Reshaping a minibinder against a DUF192 protein

The starting design is an 83-residue minibinder that lays its second and third helices across a mostly loop-built surface of its target, a DUF192 domain-containing protein from Actinomycetota. All structures and binding outcomes here are predictions, with no measurements behind them.

Target: MSVPGATAPAPTVTSTEPPAPSTTSTTLAPEPATGDVEGFEIIEIEIDGERMSVAVADTPDLRQQGLMFVEDLGDLGGMLFDFGAESQGGFWMKNTLIPLDIAFFDGEGALVAMIGMVPCEADPCPTYDPGVSYSYAIEVPAGDFADLPDDARLGF

Starting design: GKEVKERVKKLLDKLRELFKDNESARILFNNLYKAILRRVEEDEKGMSYEKVKELIRESFESLFKQFGKIYEKKDKILKILDQ

Backbone model:
Amino acid sequence: MSVPGATAPAPTVTSTEPPAPSTTSTTLAPEPATGDVEGFEIIEIEIDGERMSVAVADTPDLRQQGLMFVEDLGDLGGMLFDFGAESQGGFWMKNTLIPLDIAFFDGEGALVAMIGMVPCEADPCPTYDPGVSYSYAIEVPAGDFADLPDDARLGF
Amino acid sequence: GKEVKERVKKLLDKLRELFKDNESARILFNNLYKAILRRVEEDEKGMSYEKVKELIRESFESLFKQFGKIYEKKDKILKILDQ
């Protein structure tokens, strides 16, 4: 049984306050082990009804780092690449040591593409481009999205 | 072997000191640190120390192009690797 965290305080309406992380009561087990993954915020997401803990890459630098040199994800299901807006373009696996599946979701959480990717340690590395716009991409160990249906939804 | 692993650890420890003042670079290098040691331990034929240095150099060549905080240390990194 998870113990709820601290309740969120009532919001104070002041100018200049940066957006605070949500501080709602949650039912929480101990923090997931993150293996080789450090320096990323960890959140819970839901994909096709299944909950998982993911590291969040939501800045250009964090997205560029991605899962480079990571072999052990610990308890994490993968990494969420949050672009903050509709984006285009591909991913590559330079310095990525484990095979991954990547699923792409639009801003409403609909699955728009899924691609299997293989490790690449030396140039040239191929680019995996879904050919469609997306707002989120999620990388998981290869095979973990094998049964993901075409109508899968990403939720937070 | 064991002797090569210990020399590799000493080399990686010297390199790690270069990144202790930048959290993202430190974390990225710590992962490279672990990956190199795993590779050395898993190689059935046994990697030479010189081959390991080449692997580390190749990893940094890519990182120099992608991460400014790593590139800032390029000369010191290459000096350590050339010793």

Binder residues L28, L32, S59 and L63 gather around target F69, while binder F67 rests against target Q64, Q65 and M68. Along helix 2, binder K34, R38, R39 and E42 face the target's D36, E71 and E121. Each variant alters the running best, which is initially this design.

L32Q+L63Q is predicted to be strongly unfavorable for binding. Both leucines lie against target F69, and with glutamines the binder has no reliable placement. Polar amides are probably poor substitutes for hydrocarbon around an aromatic ring.

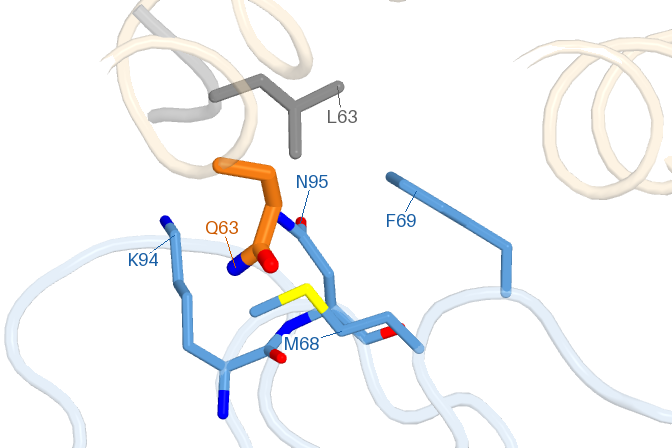
L63Q overlaid on the earlier pose near target M68 and F69, with the old side chain gray, the new one orange and target residues blue. Throughout, dashed lines are the polar contacts of just the one model drawn; the description keeps to bonds found in a majority of the models.

Following A35P+F67L, predicted binding is sharply reduced. Binder A35 only grazes the target, whereas F67 covers target Q64, Q65 and M68. No convincing complex emerges: proline may disrupt helix 2, and leucine offers less surface than the ring it replaces.

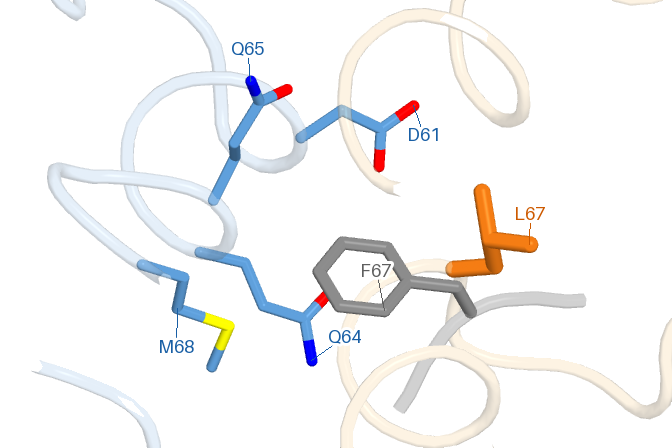
F67L overlaid on the earlier pose, with target Q64, Q65 and M68.

When R39H+Q66M is introduced, the modelled complex is much weaker, and its geometry is uncertain. Mostly neutral histidine is unlikely to preserve binder R39's salt bridge to target E121. Methionine also removes the amide of binder Q66, a residue that touches target W92 and makes a backbone hydrogen bond with target Q64.

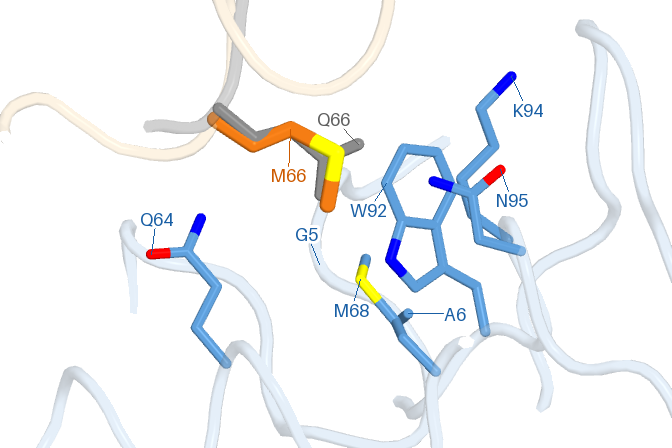
Q66M with target Q64, M68 and W92.

Carrying L32A+S62H, the binder is expected to hold the target far more weakly than the running best does. Alanine shortens a side chain that meets target F69, and histidine puts a ring where serine hydrogen-bonds to target N95. Either could matter, and there is no dependable structure to consult.

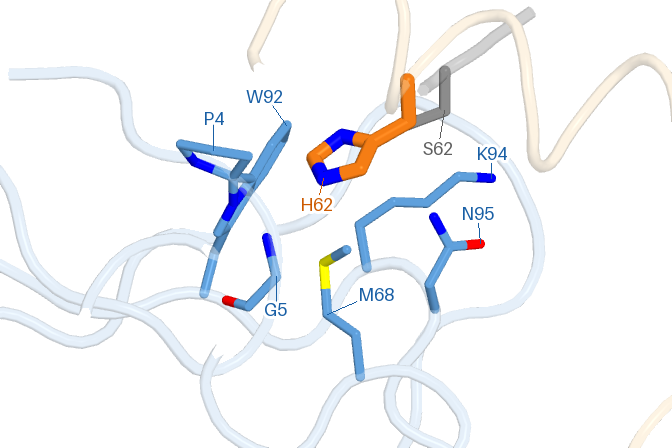
S62H with target W92, K94 and N95.

When K34R+A35V enters the running best, computed binding is greatly weakened. The salt bridge from position 34 moves from target D36 to E38, and valine presses on target F69 and L97, which alanine hardly reaches. Binder N31 loses its hydrogen bond to the backbone of target D36, suggesting that the added bulk disturbs the fit along this loop.

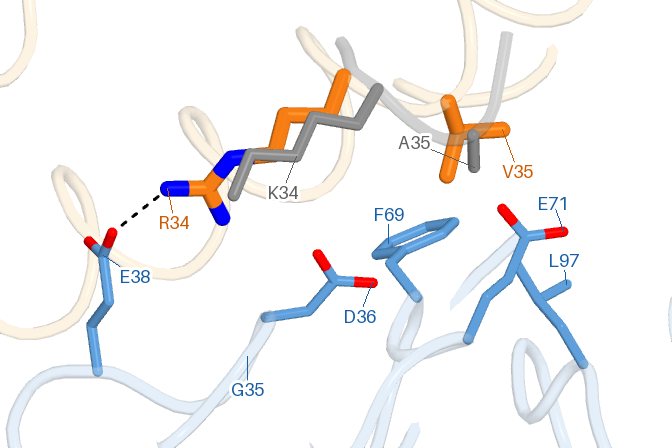
K34R+A35V with target D36, E38, F69 and L97.

E42R+E58K is a predicted gain for binding and becomes the running best. Glutamate at position 42 sits near the equally negative target E71, and arginine turns that likely repulsion into a salt bridge. Position 58 has no stable contact before or after, though its new charge may also suit this acidic surface.

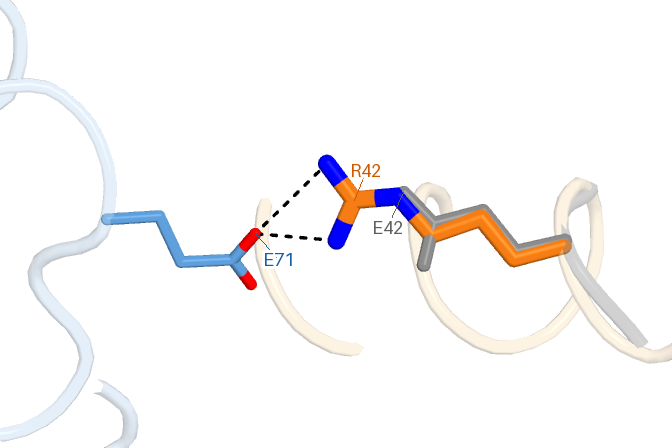
E42R with target E71, the old binder overlaid on the new pose.

I27V+K34G is computed to be highly unfavorable. Valine trims the side chain resting on target E38, while glycine removes the charge paired with target D36 and may loosen the helix. The binder no longer settles into a clear position.

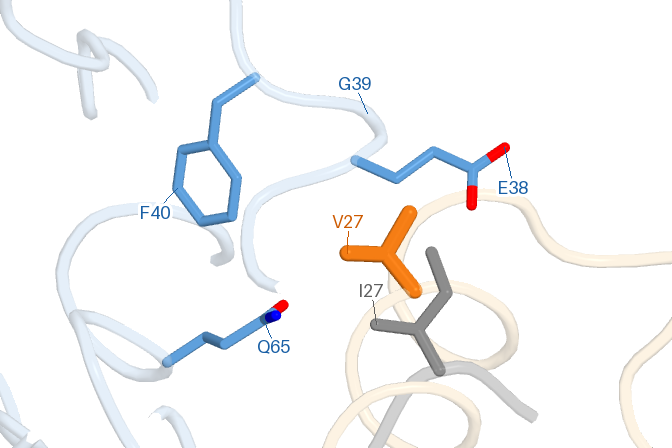
I27V with target E38, G39 and F40.

Following R42K+S59Q, predicted binding is reduced. Lysine keeps the salt bridge to target E71, and glutamine, like serine, touches target F69. The cost may lie further along helix 3, where binder S62 loses its hydrogen bond to target N95 and binder K65 loses the bridge it makes to target D123 in the running best.

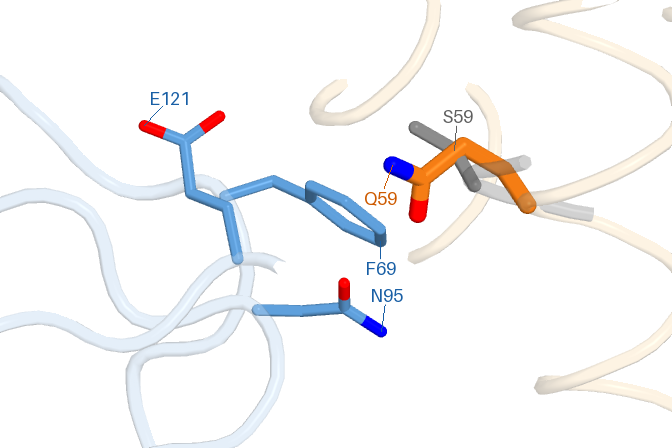
S59Q with target F69, N95 and E121.

When S24M+L63A is introduced, the predicted complex is far weaker and has no trustworthy arrangement. Binder S24 only brushes target Q65, but L63 nestles against target M68 and F69. Losing that hydrophobic cover is a plausible cause, although the methionine could contribute.

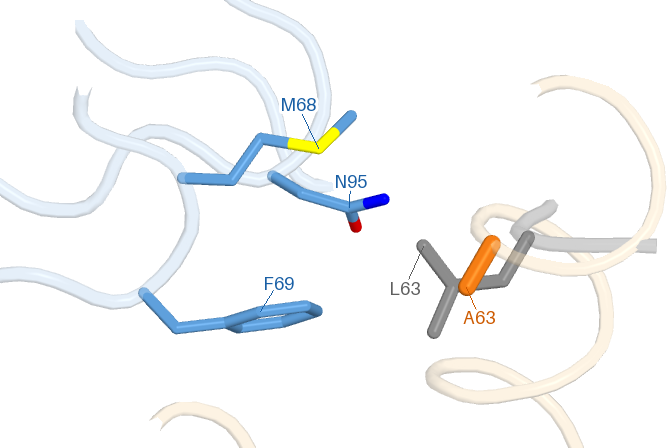
L63A overlaid on the earlier pose, with target M68, F69 and N95.

Carrying K34T+S59L, the binder forms a weaker modelled interaction than the running best. Threonine scarcely reaches target D36, lysine's former partner, while leucine takes over serine's contact with target F69. Binder I27 gains contact with target G39, and binder S62 a hydrogen bond to target K94. These apparently do not repay the lost salt bridges, which include that of binder K65 with target D123.

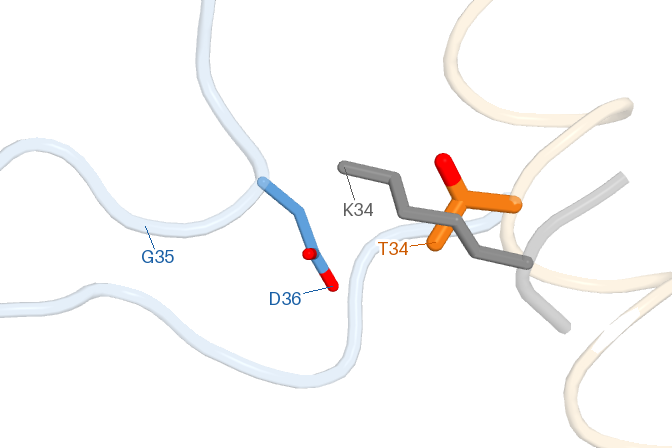
K34T with target G35 and D36.

When R38H+R39K is introduced into the running best, predicted binding is severely weakened. Position 38 trades a salt bridge with target D36 for a hydrogen bond to target E71, while position 39 stays paired with target E121. The lost bridge is the more visible suspect, but neither change is tested alone.

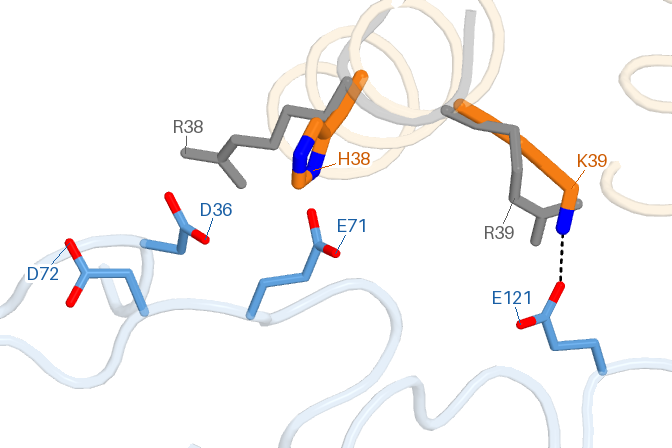
R38H+R39K with target D36, E71 and E121.

I27V+L32F is a large loss for computed binding. Valine still meets target E38 and adds G39, and phenylalanine still meets target F69. However, the binder shifts and its K65 parts from target D123, perhaps because the ring does not fit the space that leucine occupies.

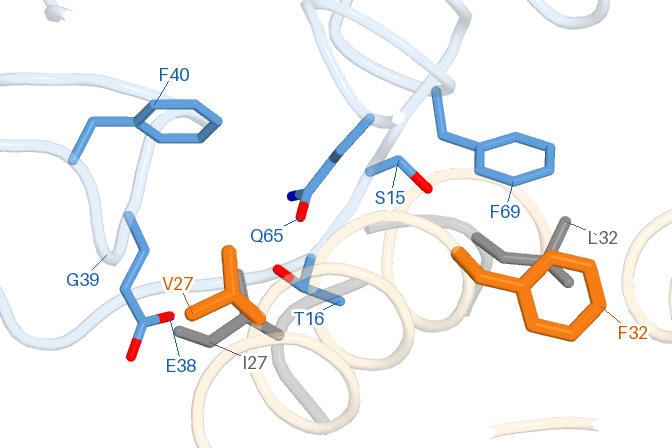
I27V+L32F with target E38, G39 and F69.

L63E+K65M is very unfavorable in the prediction. Glutamate gives up leucine's packing against target M68 and F69, keeping only a glancing touch on M68, and methionine drops the bridge to target D123. Binder Q66 also loses its backbone hydrogen bond with target Q64, and binder F67 leaves target M68. A charge seems badly suited to this greasy patch.

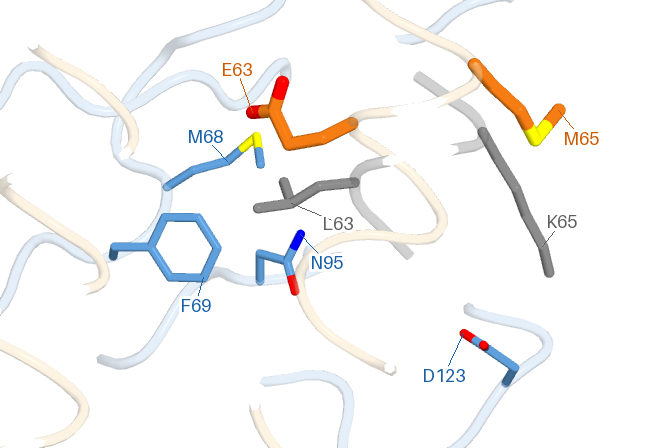
L63E+K65M with target M68, F69 and D123.

Following S62D+K65E, predicted binding is enhanced, and both changes are carried forward. Aspartate keeps serine's hydrogen bond to target N95 and adds packing and a salt bridge with target K94. That appears to outweigh its nearness to the negative target D123 and the loss of position 65's bridge to that residue. Binder Q66 meanwhile exchanges its backbone hydrogen bond with target Q64 for another hydrogen bond to the same partner.

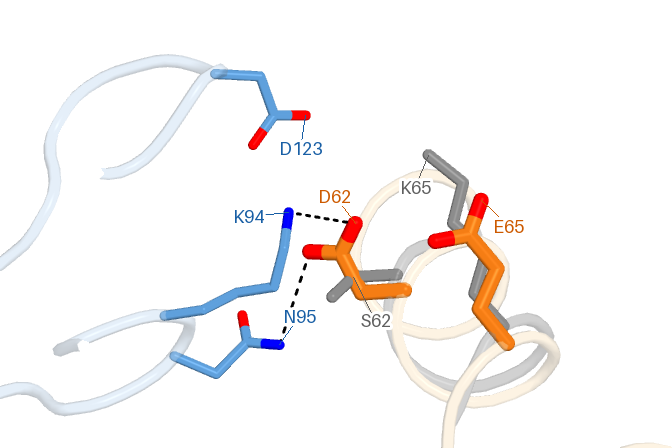
S62D+K65E with target K94, N95 and D123.

When L28V+F67I is introduced, the computed complex is much weaker, with no credible docking. Binder L28 spans target Q65 and F69, and binder F67 lies over target Q64, Q65 and M68. The smaller, beta-branched replacements probably cannot cover the same ground.

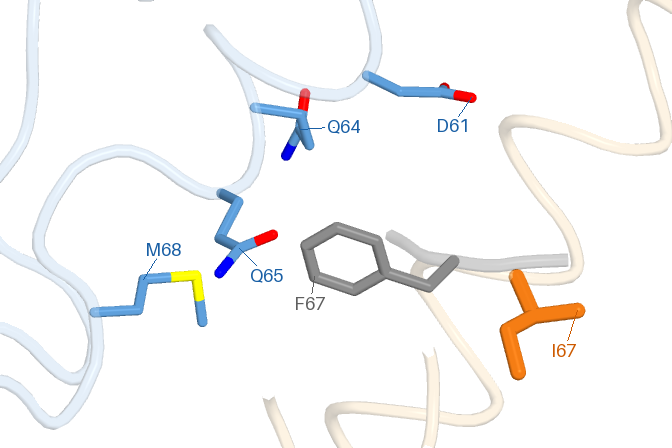
F67I overlaid on the earlier pose, with target Q64, Q65 and M68.

Carrying I27L+F60M, the binder is predicted to bind more strongly than the running best, which it replaces. Leucine rests on target E38 just as isoleucine does, and position 60 has no lasting target contact either way, so the contacts do not explain the gain. Leucine's greater preference for helices, or repacking within the binder, might.

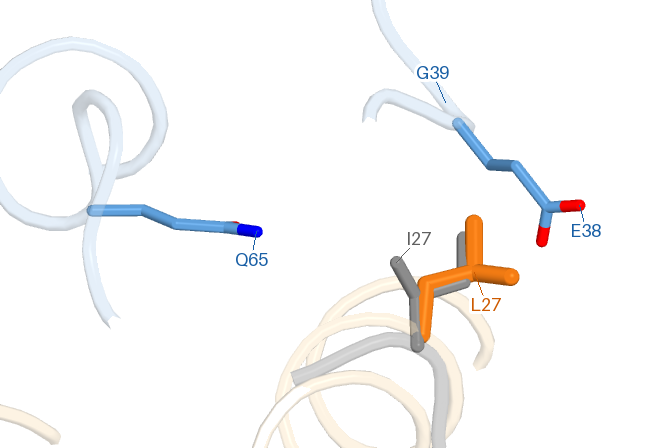
I27L with target E38, G39 and Q65.

When S24L+L27S is added to the running best, modelled binding is weakened. Position 24 goes from skimming target Q65 to leaning on target D61, and position 27 swaps packing against target E38 for a hydrogen bond to its backbone. That bond may be worth less than the packing, since it has to compete with water.

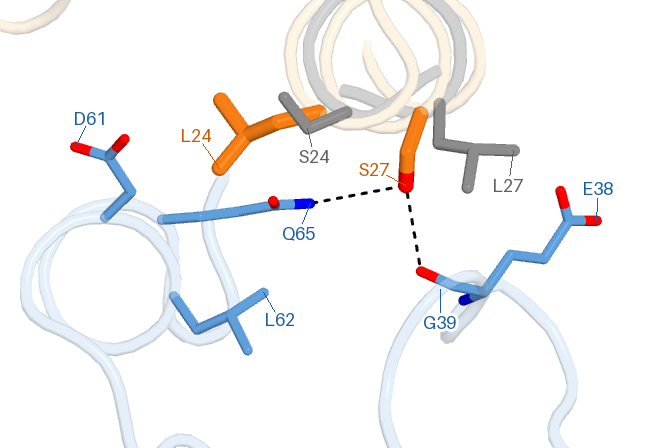
S24L+L27S with target E38, D61 and Q65.

S59G+Q66D is a predicted loss for binding. Glycine surrenders most of serine's contact with target F69 and may destabilize helix 3. Aspartate stays against target Q64 but loses the hydrogen bond. Both it and binder E65 now pair with target K94 while binder D62 no longer does, so new salt bridges come at the expense of an existing one.

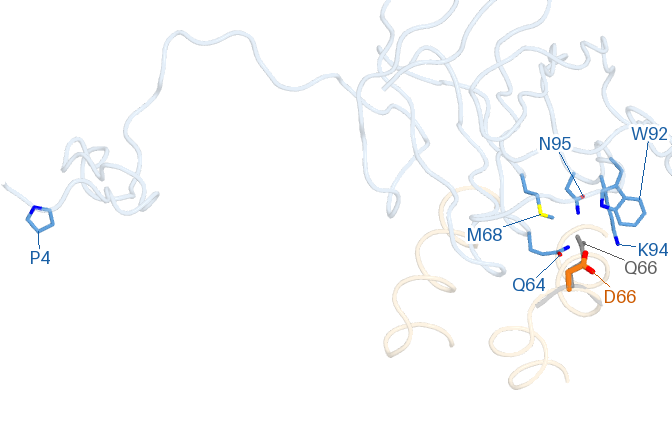
Q66D with target Q64, K94 and N95.

The best design overall is the one reached with I27L+F60M, which also inherits E42R+E58K and S62D+K65E. It is predicted to bind far better than the start, with a confidently modelled interface. In this complex binder K58 pairs with target D123, and the original bridge from binder R39 to target E121 is absent.

Final design: GKEVKERVKKLLDKLRELFKDNESARLLFNNLYKAILRRVERDEKGMSYEKVKELIRKSMEDLFEQFGKIYEKKDKILKILDQ

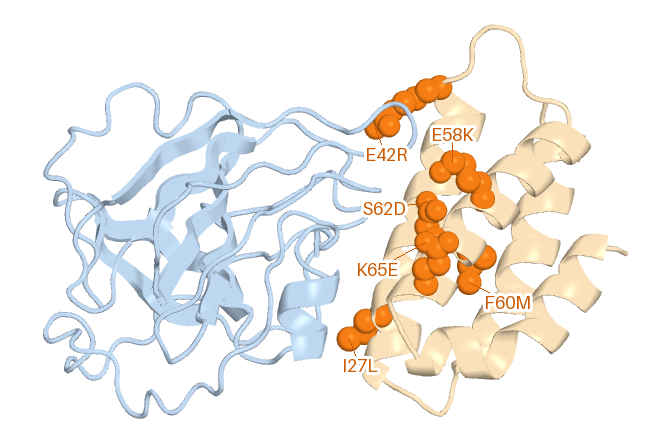
The final complex, with the target pale blue, the binder pale orange and side chains that differ from the start as orange spheres.

The predictions favor a binder that covers target M68, F69 and the nearby glutamines with L28, L32, L63 and an aromatic F67, keeps a small serine at 59, and rests a leucine at 27 on target E38. Around that center they favor locally matched charges: binder K34 and R38 for target D36, binder R42 for target E71, binder K58 for target D123, and binder D62 for target K94. The amides of binder N31 and Q66 supply hydrogen bonds to the target's D36 backbone and Q64.

Because the changes come in pairs, these individual preferences remain inferences. Still, the predictions argue against shrinking the hydrophobic center or making it polar, adding bulk at 32, 35 or 59, placing glycine or proline in the contacting helices, and giving up either salt bridge to target D36.